# Shaping a minibinder against endoribonuclease YbeY

The binder covers a stretch of β-sheet on its target, together with the helices and loops that flank it. This surface mixes exposed backbone, nonpolar patches and charged side chains. The target is endoribonuclease YbeY from the Parcubacteria group, and the binder is an 86-residue miniprotein.

Target sequence: MRFQKLKNDILGKNYSLSIAFVDEKKSREINKKYRKKDKATNVLSFALRENFGELVLCKAVIKREIKNQPKNLERNFGNQLRFLVIHGMLHLKGLKHGQKMEKLEKKYLSRTKFLIK

Starting binder sequence: MTKEEVLEFMRKVFAKYLKFKASGPNVAVFSEEEYDMLEDIVNNAEDYLDDPIMRKFYELLKKRGKLVGFLEVPLLVGKAFEEVEN

Folding the sequences together gives this model.
Amino acid sequence: MRFQKLKNDILGKNYSLSIAFVDEKKSREINKKYRKKDKATNVLSFALRENFGELVLCKAVIKREIKNQPKNLERNFGNQLRFLVIHGMLHLKGLKHGQKMEKLEKKYLSRTKFLIK
Amino acid sequence: MTKEEVLEFMRKVFAKYLKFKASGPNVAVFSEEEYDMLEDIVNNAEDYLDDPIMRKFYELLKKRGKLVGFLEVPLLVGKAFEEVEN
């Protein structure tokens, strides 16, 4: 899955992004340590310094959250992963949850539909 | 992990750092296994201080004090290799 174009579009060409995958136990540990929430979560974002950030993703949580959808949908994990990466990048850019973030999520998600196919 | 396995992983991490640095700003992806191995090396670095690279890495790690995210781990590994091996 390619995130370079999304990173350039959202965060800029000069931004360096790390995407790390962790298991559920590790997600819980990180979330507890840095967010004081003792539970695993789908994505955490860390703005480490100017033009440098990290997304931490938990595949187990993501898969659990989409379990209520039809299991025969191809790319269901891929679509949710892409949404969460966009969401995380917008947080790294400084946006908070709200109308502006939701509009940008829809914008960037619709653009990537053509790139996936 | 044996000492030899740790050093081999450190060289892989250094190679990844060199590609990241040379390619300019991009997206680096770390698997669950890579993240776990990086964390293991960070948390247990003091077990390998008889190796000059691991000793320098440990020194750089302690000077950093706070390690938020693992984007800095490849940087510190690369610096350790450069300062020891030239």
């Amino acid at each position: 899955m390619r995130f370079q174009k999304l990173k350039n579009d959202i965060l800029g060409k000069n931004y360096s992004l790390s995407i790390a995958f962790v298991d559920e136990k590790k997600s819980r540990e990180i979330n507890k340590k840095y967010r004081k929430k003792d539970k695993a979560t789908n994505v955490l974002s860390f703005a480490l310094r100017e033009n440098f950030g990290e997304l931490v993703l938990c595949k187990a949580v993501i898969k659990r959250e989409i379990k209520n959808q039809p299991k025969n949908l191809e790319r269901n994990f891929g679509n949710q992963l892409r949404f969460l990466v966009i969401h995380g990048m917008l947080h790294l850019k400084g946006l908070k949850h709200g109308q502006k973030m939701e509009k940008l999520e829809k914008k960037y998600l619709s653009r990537t539909k053509f790139l996936i196919k | 992990m044996t000492k030899e396995e740790v050093l081999e992983f450190m060289r892989k991490v250094f190679a990844k750092y060199l590609k990241f640095k040379a390619s300019g700003p991009n997206v680096a992806v770390f698997s669950e296994e890579e993240y776990d191995m990086l964390e293991d090396i960070v948390n247990n670095a003091e077990d390998y201080l008889d190796d000059p690279i691991m000793r320098k890495f440990y020194e750089l790690l302690k000077k950093r004090g706070k390690l938020v995210g693992f984007l800095e781990v490849p940087l510190l590994v690369g610096k350790a290799f450069e300062e020891v091996e030239n």

All structures and binding changes here come from computer prediction, not laboratory measurement. Each mutant is compared with the parent sequence, meaning the best design up to that point.

## 1. Binder positions 69 and 70

Q: Gly69 grazes target Leu48 and Glu54, and Phe70 also brushes Glu54. Should glycine 69 to tyrosine, combined with phenylalanine 70 to asparagine, be avoided?

A: Yes, predicted binding drops, and the parent sequence stays. The binder can no longer be placed reliably on the target. Tyrosine may crowd a loop suited to glycine, but either mutation could be responsible.

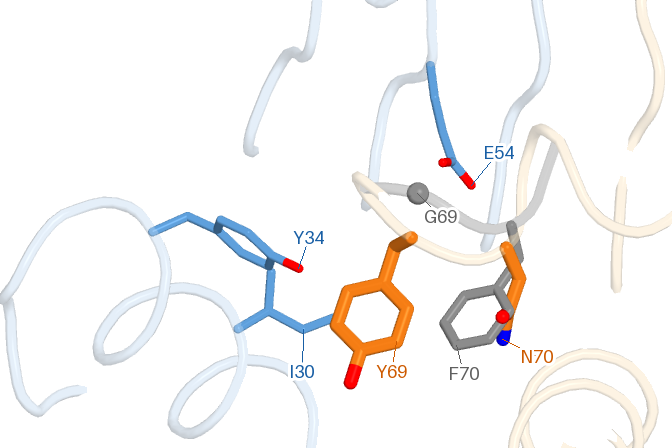
Glycine 69 to tyrosine and phenylalanine 70 to asparagine, with old side chains gray, new ones orange, and target Ile30, Tyr34 and Glu54 blue. Here and below, any dashes link polar atoms that lie close in one sampled model; only those that persist from model to model count as bonds in the text.

## 2. Binder position 26

Q: Asn26, in a loop, forms a backbone hydrogen bond with target Leu17. Gain, loss or no change from asparagine 26 to threonine?

A: No real change is predicted, so asparagine stays. Thr26 keeps the backbone bond and adds a hydrogen bond to target Gln4, which may merely replace one with water.

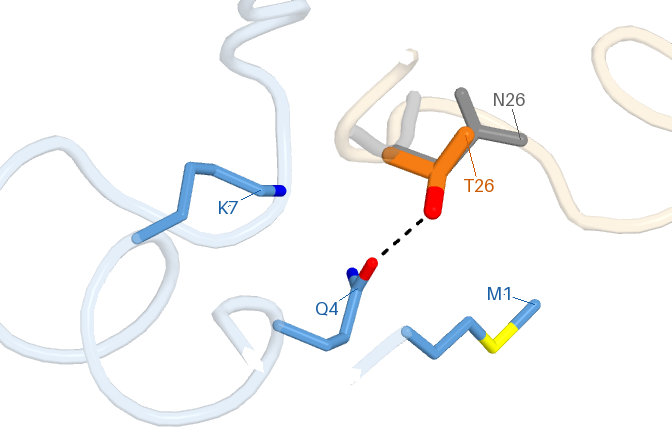
Asparagine 26 to threonine, with target Met1, Gln4 and Lys7.

## 3. Binder position 26

Q: Given that same bond to target Leu17, can you tell me if asparagine 26 to serine compromises binding?

A: No, predicted binding is intact, and the parent sequence stands. Ser26 also keeps the bond. A contact made through the backbone probably explains why these small polar side chains are interchangeable here.

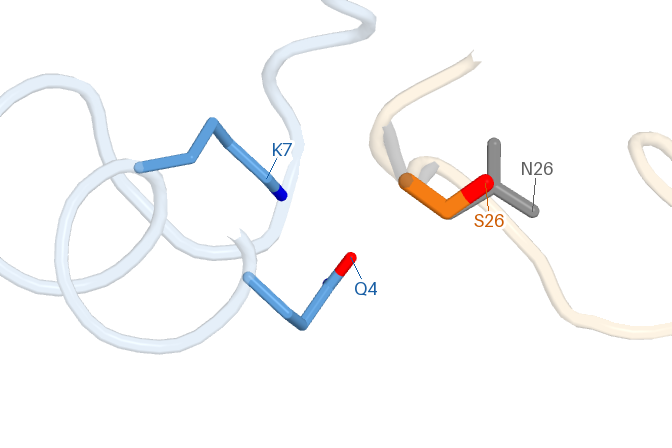
Asparagine 26 to serine, with target Gln4 and Lys7.

## 4. Binder position 25

Q: Pro25, in the same loop, rests against target Asn14 and Tyr15. Should proline 25 to glutamate be avoided?

A: No, it boosts predicted binding and enters the parent sequence. Glu25 forms a salt bridge with target Arg2 and lies against Gln4. Binder Asn26 gains hydrogen bonds to target Gln4 and Lys7, while binder Phe20 loses contact with target Ser16. Removing proline's rigid ring may let the loop settle against these polar groups.

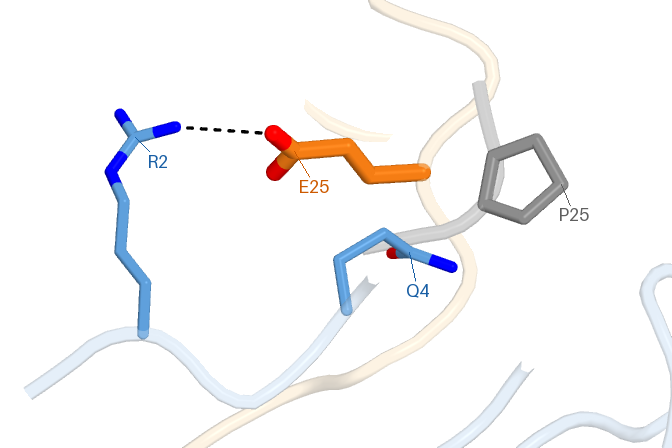
Proline 25 to glutamate, with target Arg2 and Gln4 and the old binder overlaid on the new pose.

## 5. Binder positions 25 and 39

Q: Glu25 contacts target Arg2 and Gln4, while Glu39, in the binder's second helix, pairs with target Lys26. Gain, loss or no change from glutamate 25 to aspartate plus glutamate 39 to isoleucine?

A: A predicted loss, so both glutamates stay. The shorter Asp25 only skims target Gln4, and the uncharged Ile39 finds no lasting partner. The broken salt bridges are a likely cause, though their shares cannot be separated.

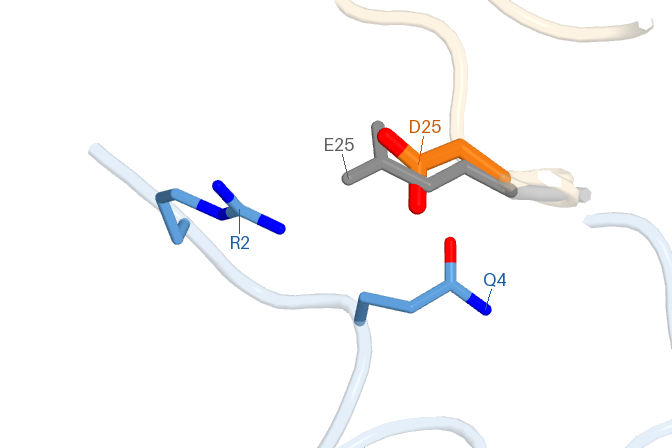
Glutamate 25 to aspartate, with target Arg2 and Gln4.

## 6. Binder position 45

Q: Ala45, in the second helix, makes no consistent contact with the target. Does alanine 45 to valine compromise binding?

A: No, modelled binding is about the same, and alanine is retained. Val45 also stays off the interface, which may be why the extra bulk matters little. Binder Glu32 loses its backbone hydrogen bond with target Phe21 at no evident cost.

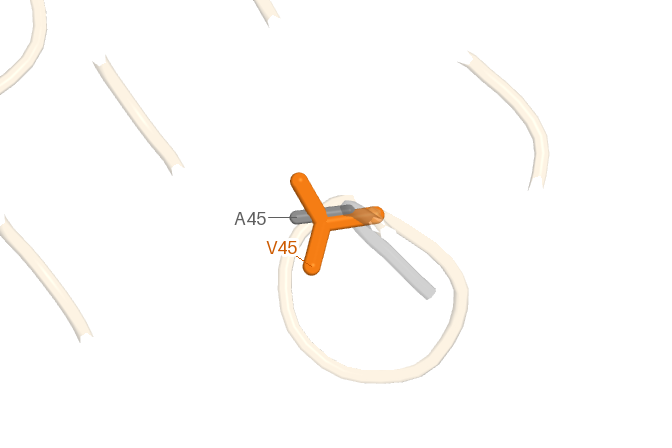
Alanine 45 to valine, with no target residue near enough to draw.

## 7. Binder position 9

Q: Phe9, in the first helix, has no regular partner on the target. Should phenylalanine 9 to alanine be avoided?

A: No, it improves predicted binding and is carried forward. Ala9 has no partner either, but binder Leu67 now meets target Leu48, and binder Phe70 meets target Val56. The effect seems indirect, perhaps a shift in the binder's helices once the large ring is gone.

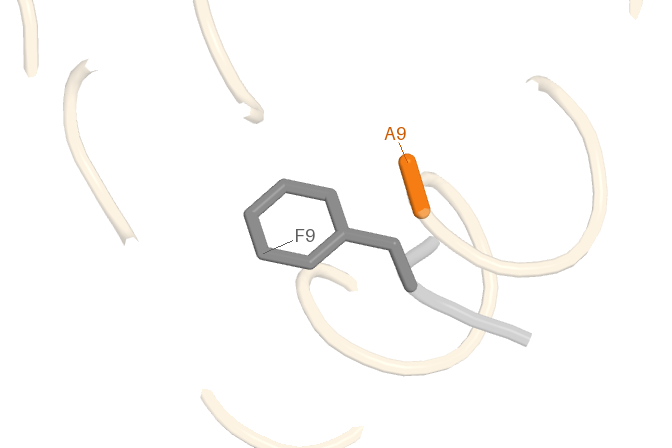
Phenylalanine 9 to alanine, with no target residue within drawing range.

## 8. Binder position 39

Q: Glu39 forms a salt bridge with target Lys26. Gain, loss or no change from glutamate 39 to glycine?

A: A loss is predicted, and the mutation is dropped. Gly39 has no side chain to reach the lysine, and its flexibility may also loosen the helix.

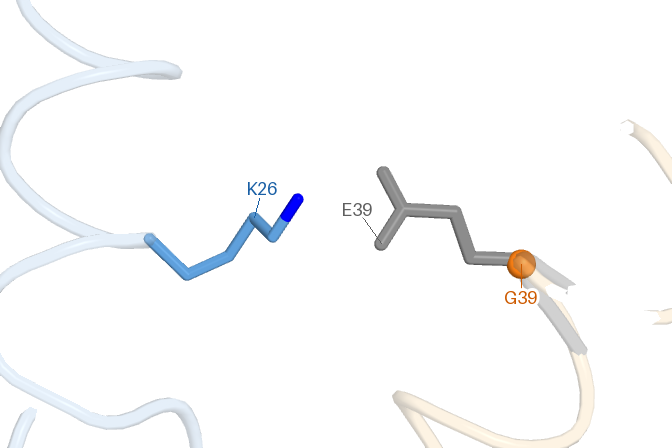
Glutamate 39 to glycine, with target Lys26.

## 9. Binder position 39

Q: Starting again from the salt bridge to target Lys26, can you tell me if glutamate 39 to tyrosine compromises binding?

A: No, computed binding holds level, and the parent sequence is unchanged. Tyr39 lies against target Lys26, while binder Asp36 takes over the salt bridge. Together they plausibly make up for the missing glutamate.

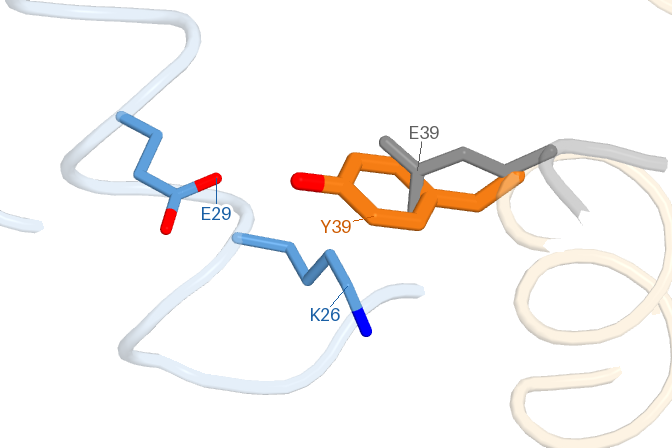
Glutamate 39 to tyrosine, with target Lys26 and Glu29.

## 10. Binder positions 27 and 67

Q: Val27, on the binder's strand, nestles among target Phe3, Gln4, Lys7 and Leu17, and loop residue Leu67 touches target Tyr34 and Leu48. Their backbones hydrogen-bond to target Gln4 and Arg49, respectively. Should valine 27 to isoleucine with leucine 67 to alanine be avoided?

A: Yes, predicted binding falls, and neither is kept. Ile27 loses the Lys7 contact and the bond to Gln4, while Ala67 only brushes Arg49. Crowding at the first site, lost nonpolar contact at the second, or both could explain it.

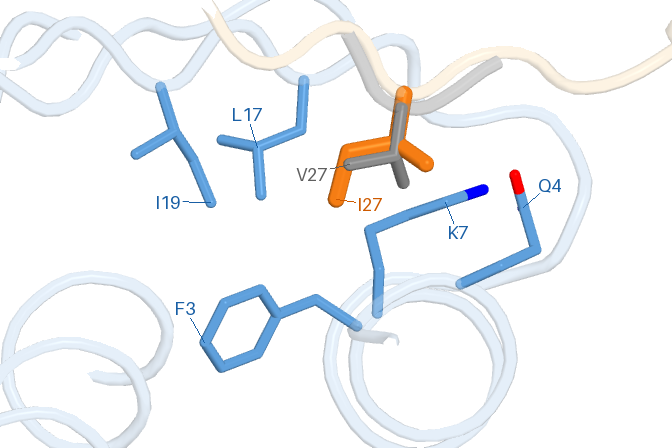
Valine 27 to isoleucine, with target Phe3, Gln4, Lys7, Leu17 and Ile19.

## 11. Binder position 31

Q: Ser31, in the loop just after the strand, lightly touches target Phe21. Gain, loss or no change from serine 31 to phenylalanine?

A: A large predicted loss, so serine stays. Phe31 presses against target Phe21, while binder Phe70 parts from target Val56. These contacts hardly explain so steep a drop, although the ring might disturb how the binder sits.

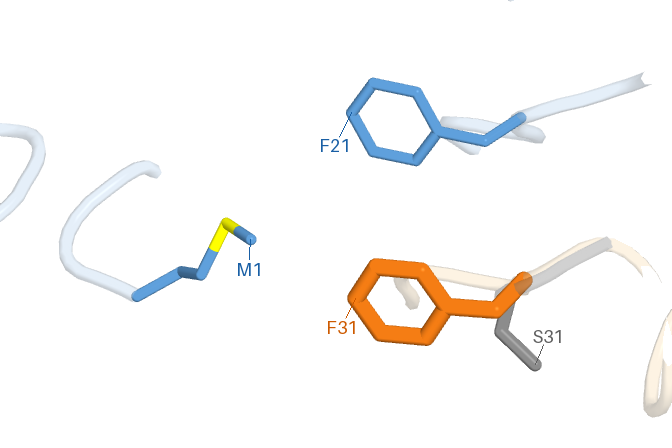
Serine 31 to phenylalanine, with target Met1 and Phe21.

## 12. Binder position 27

Q: Val27 sits among target Phe3, Gln4, Lys7 and Leu17. Does valine 27 to histidine compromise binding?

A: Yes, predicted binding is severely compromised, and valine remains. His27 reaches target Met1 and hydrogen-bonds to Gln4, but loses Lys7. A larger, polar ring probably fits this partly nonpolar patch less well than compact, strand-favoring valine.

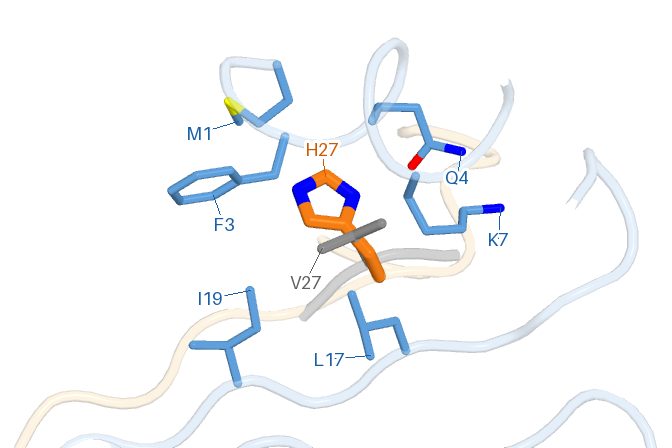
Valine 27 to histidine, with target Met1, Phe3, Gln4, Lys7, Leu17 and Ile19.

## 13. Binder position 70

Q: Phe70, in the fourth helix, covers target Ala20, Glu54 and Val56, and its backbone hydrogen-bonds to Glu54. Should phenylalanine 70 to serine be avoided?

A: No, it boosts modelled binding and joins the parent sequence. Ser70 gives up the ring's contacts but keeps the backbone bond and adds another hydrogen bond to target Glu54. A small hydroxyl group is probably a better neighbor for that carboxylate than a bulky nonpolar ring.

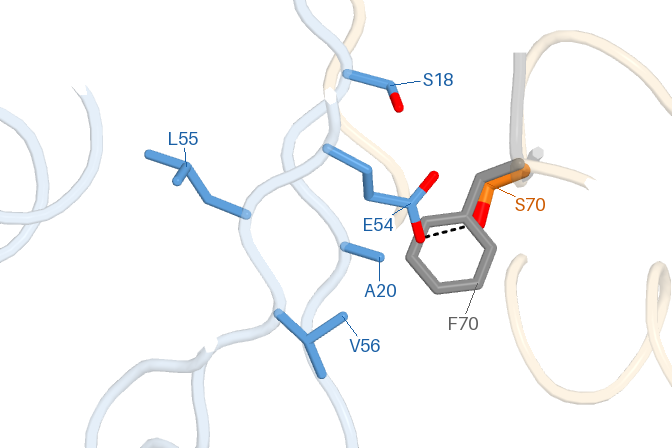
Phenylalanine 70 to serine, with target Ser18, Ala20, Glu54, Leu55 and Val56.

## 14. Binder position 30

Q: Phe30, on the strand, pairs its backbone with target Ile19 and Phe21 and rests on Ala20. Gain, loss or no change from phenylalanine 30 to tyrosine?

A: Essentially no change in predicted binding, so phenylalanine stays. Tyr30 keeps the same contacts, and binder Leu71 picks up target Ser18. The added hydroxyl finds no target partner, so it likely contributes little.

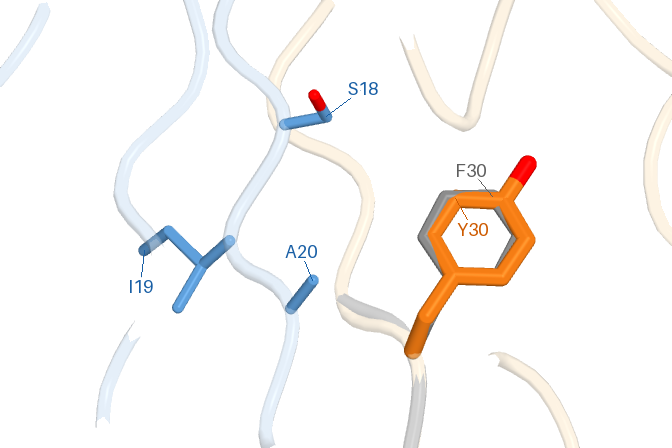
Phenylalanine 30 to tyrosine, with target Ser18, Ile19 and Ala20.

## 15. Binder positions 39 and 74

Q: Glu39 pairs with target Lys26, while Pro74, in the binder's fourth helix, has no persistent target contact. Can you tell me if glutamate 39 to tyrosine plus proline 74 to methionine compromises binding?

A: It doesn't; the pair strengthens predicted binding, and both are kept. Binder Tyr39 and Asp36 again share target Lys26, and Met74 stays off the interface. Binder Phe30 gains target Ser18, while binder Val27 loses target Leu17. Tyrosine alone is neutral in an earlier parent sequence, so replacing proline may help by steadying the helix, but Met74 is never tested alone.

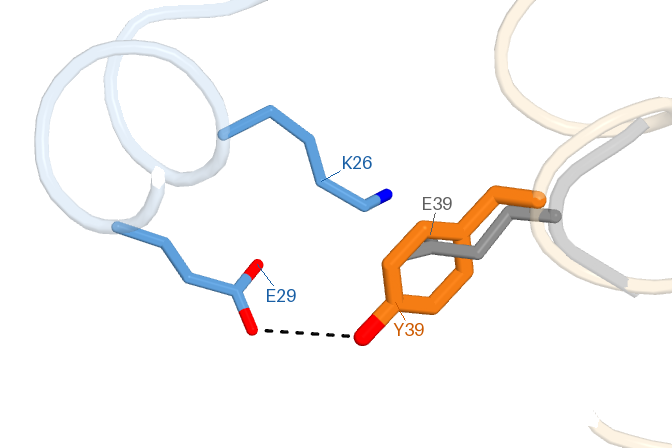
Glutamate 39 to tyrosine, with target Lys26 and Glu29.

## 16. Binder position 64

Q: Arg64, in the third helix, lies near another positive charge, target Arg49. Should arginine 64 to glutamate be avoided?

A: Not necessarily; it is predicted to be neutral, and is not carried forward. Glu64 removes the like-charge pairing but scarcely reaches Arg49. Water may screen these charges enough that either sign is tolerated.

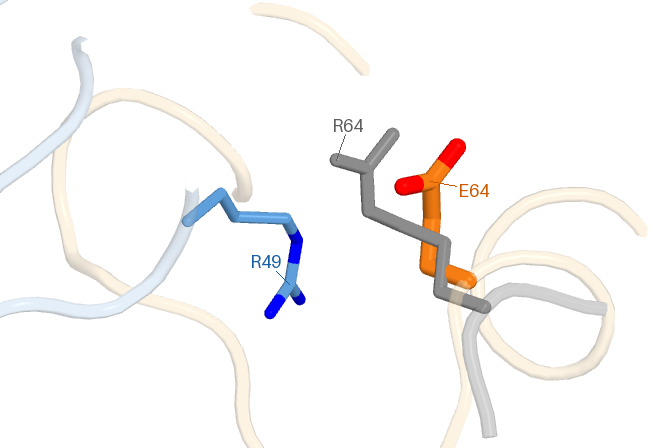
Arginine 64 to glutamate, with target Arg49.

## 17. Binder position 67

Q: Leu67 leans on target Tyr34 and Leu48, and its backbone hydrogen-bonds to Arg49. Gain, loss or no change from leucine 67 to valine?

A: No appreciable change is predicted, so leucine stays. Val67 loses both nonpolar contacts but keeps the backbone bond, which may matter more. Binder Glu25 also regains a salt bridge with target Arg2 that has lapsed in the parent sequence, possibly offsetting the loss.

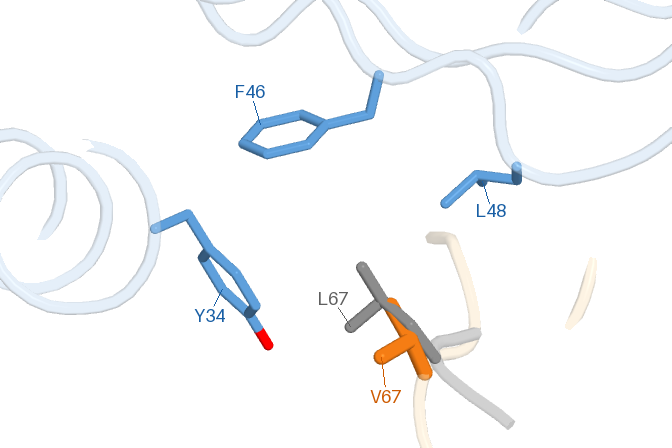
Leucine 67 to valine, with target Tyr34, Phe46 and Leu48.

## What this target wants from a binder

The best design is mutant 15, predicted to bind far better than the start. It carries phenylalanine 9 to alanine, proline 25 to glutamate, glutamate 39 to tyrosine, phenylalanine 70 to serine and proline 74 to methionine.

Final binder sequence: MTKEEVLEAMRKVFAKYLKFKASGENVAVFSEEEYDMLYDIVNNAEDYLDDPIMRKFYELLKKRGKLVGSLEVMLLVGKAFEEVEN

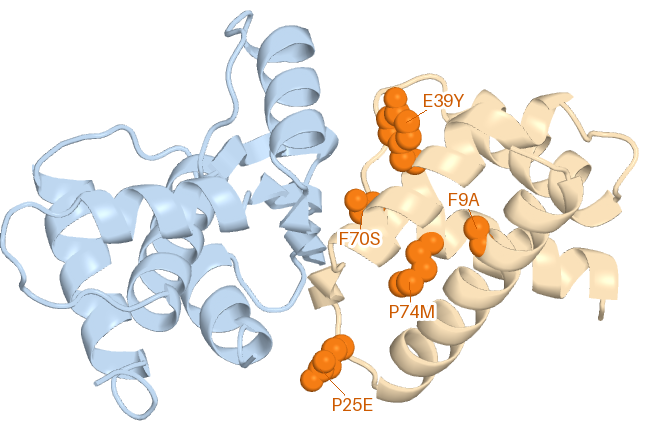
The final complex, with the target pale blue, the binder pale orange and side chains that differ from the start as orange spheres.

The predictions favor an interface built on strand pairing, with the backbones of binder Asn26, Ala28 and Phe30 bonded to target Leu17, Ile19 and Phe21. Along this stretch of the binder they prefer glutamate to proline at 25, compact valine at 27 and small serine at 31, and they accept phenylalanine or tyrosine at 30.

In the helices, the predictions favor keeping target Lys26 engaged, through either binder Glu39 or Tyr39 with Asp36, and offering target Glu54 a small hydrogen-bond donor at binder position 70. Nearby, binder Leu71 covers target Ser18 and Phe52, binder Glu72 pairs with target Arg49, and leucine or valine serves at 67. Away from the interface, the preferred design has alanine at 9 and methionine at 74.

The mutations most worth avoiding, by predicted cost, are histidine at 27 and phenylalanine at 31. Glycine at 39 is also disfavored, as are the binder combinations Tyr69 with Asn70, Asp25 with Ile39, and Ile27 with Ala67.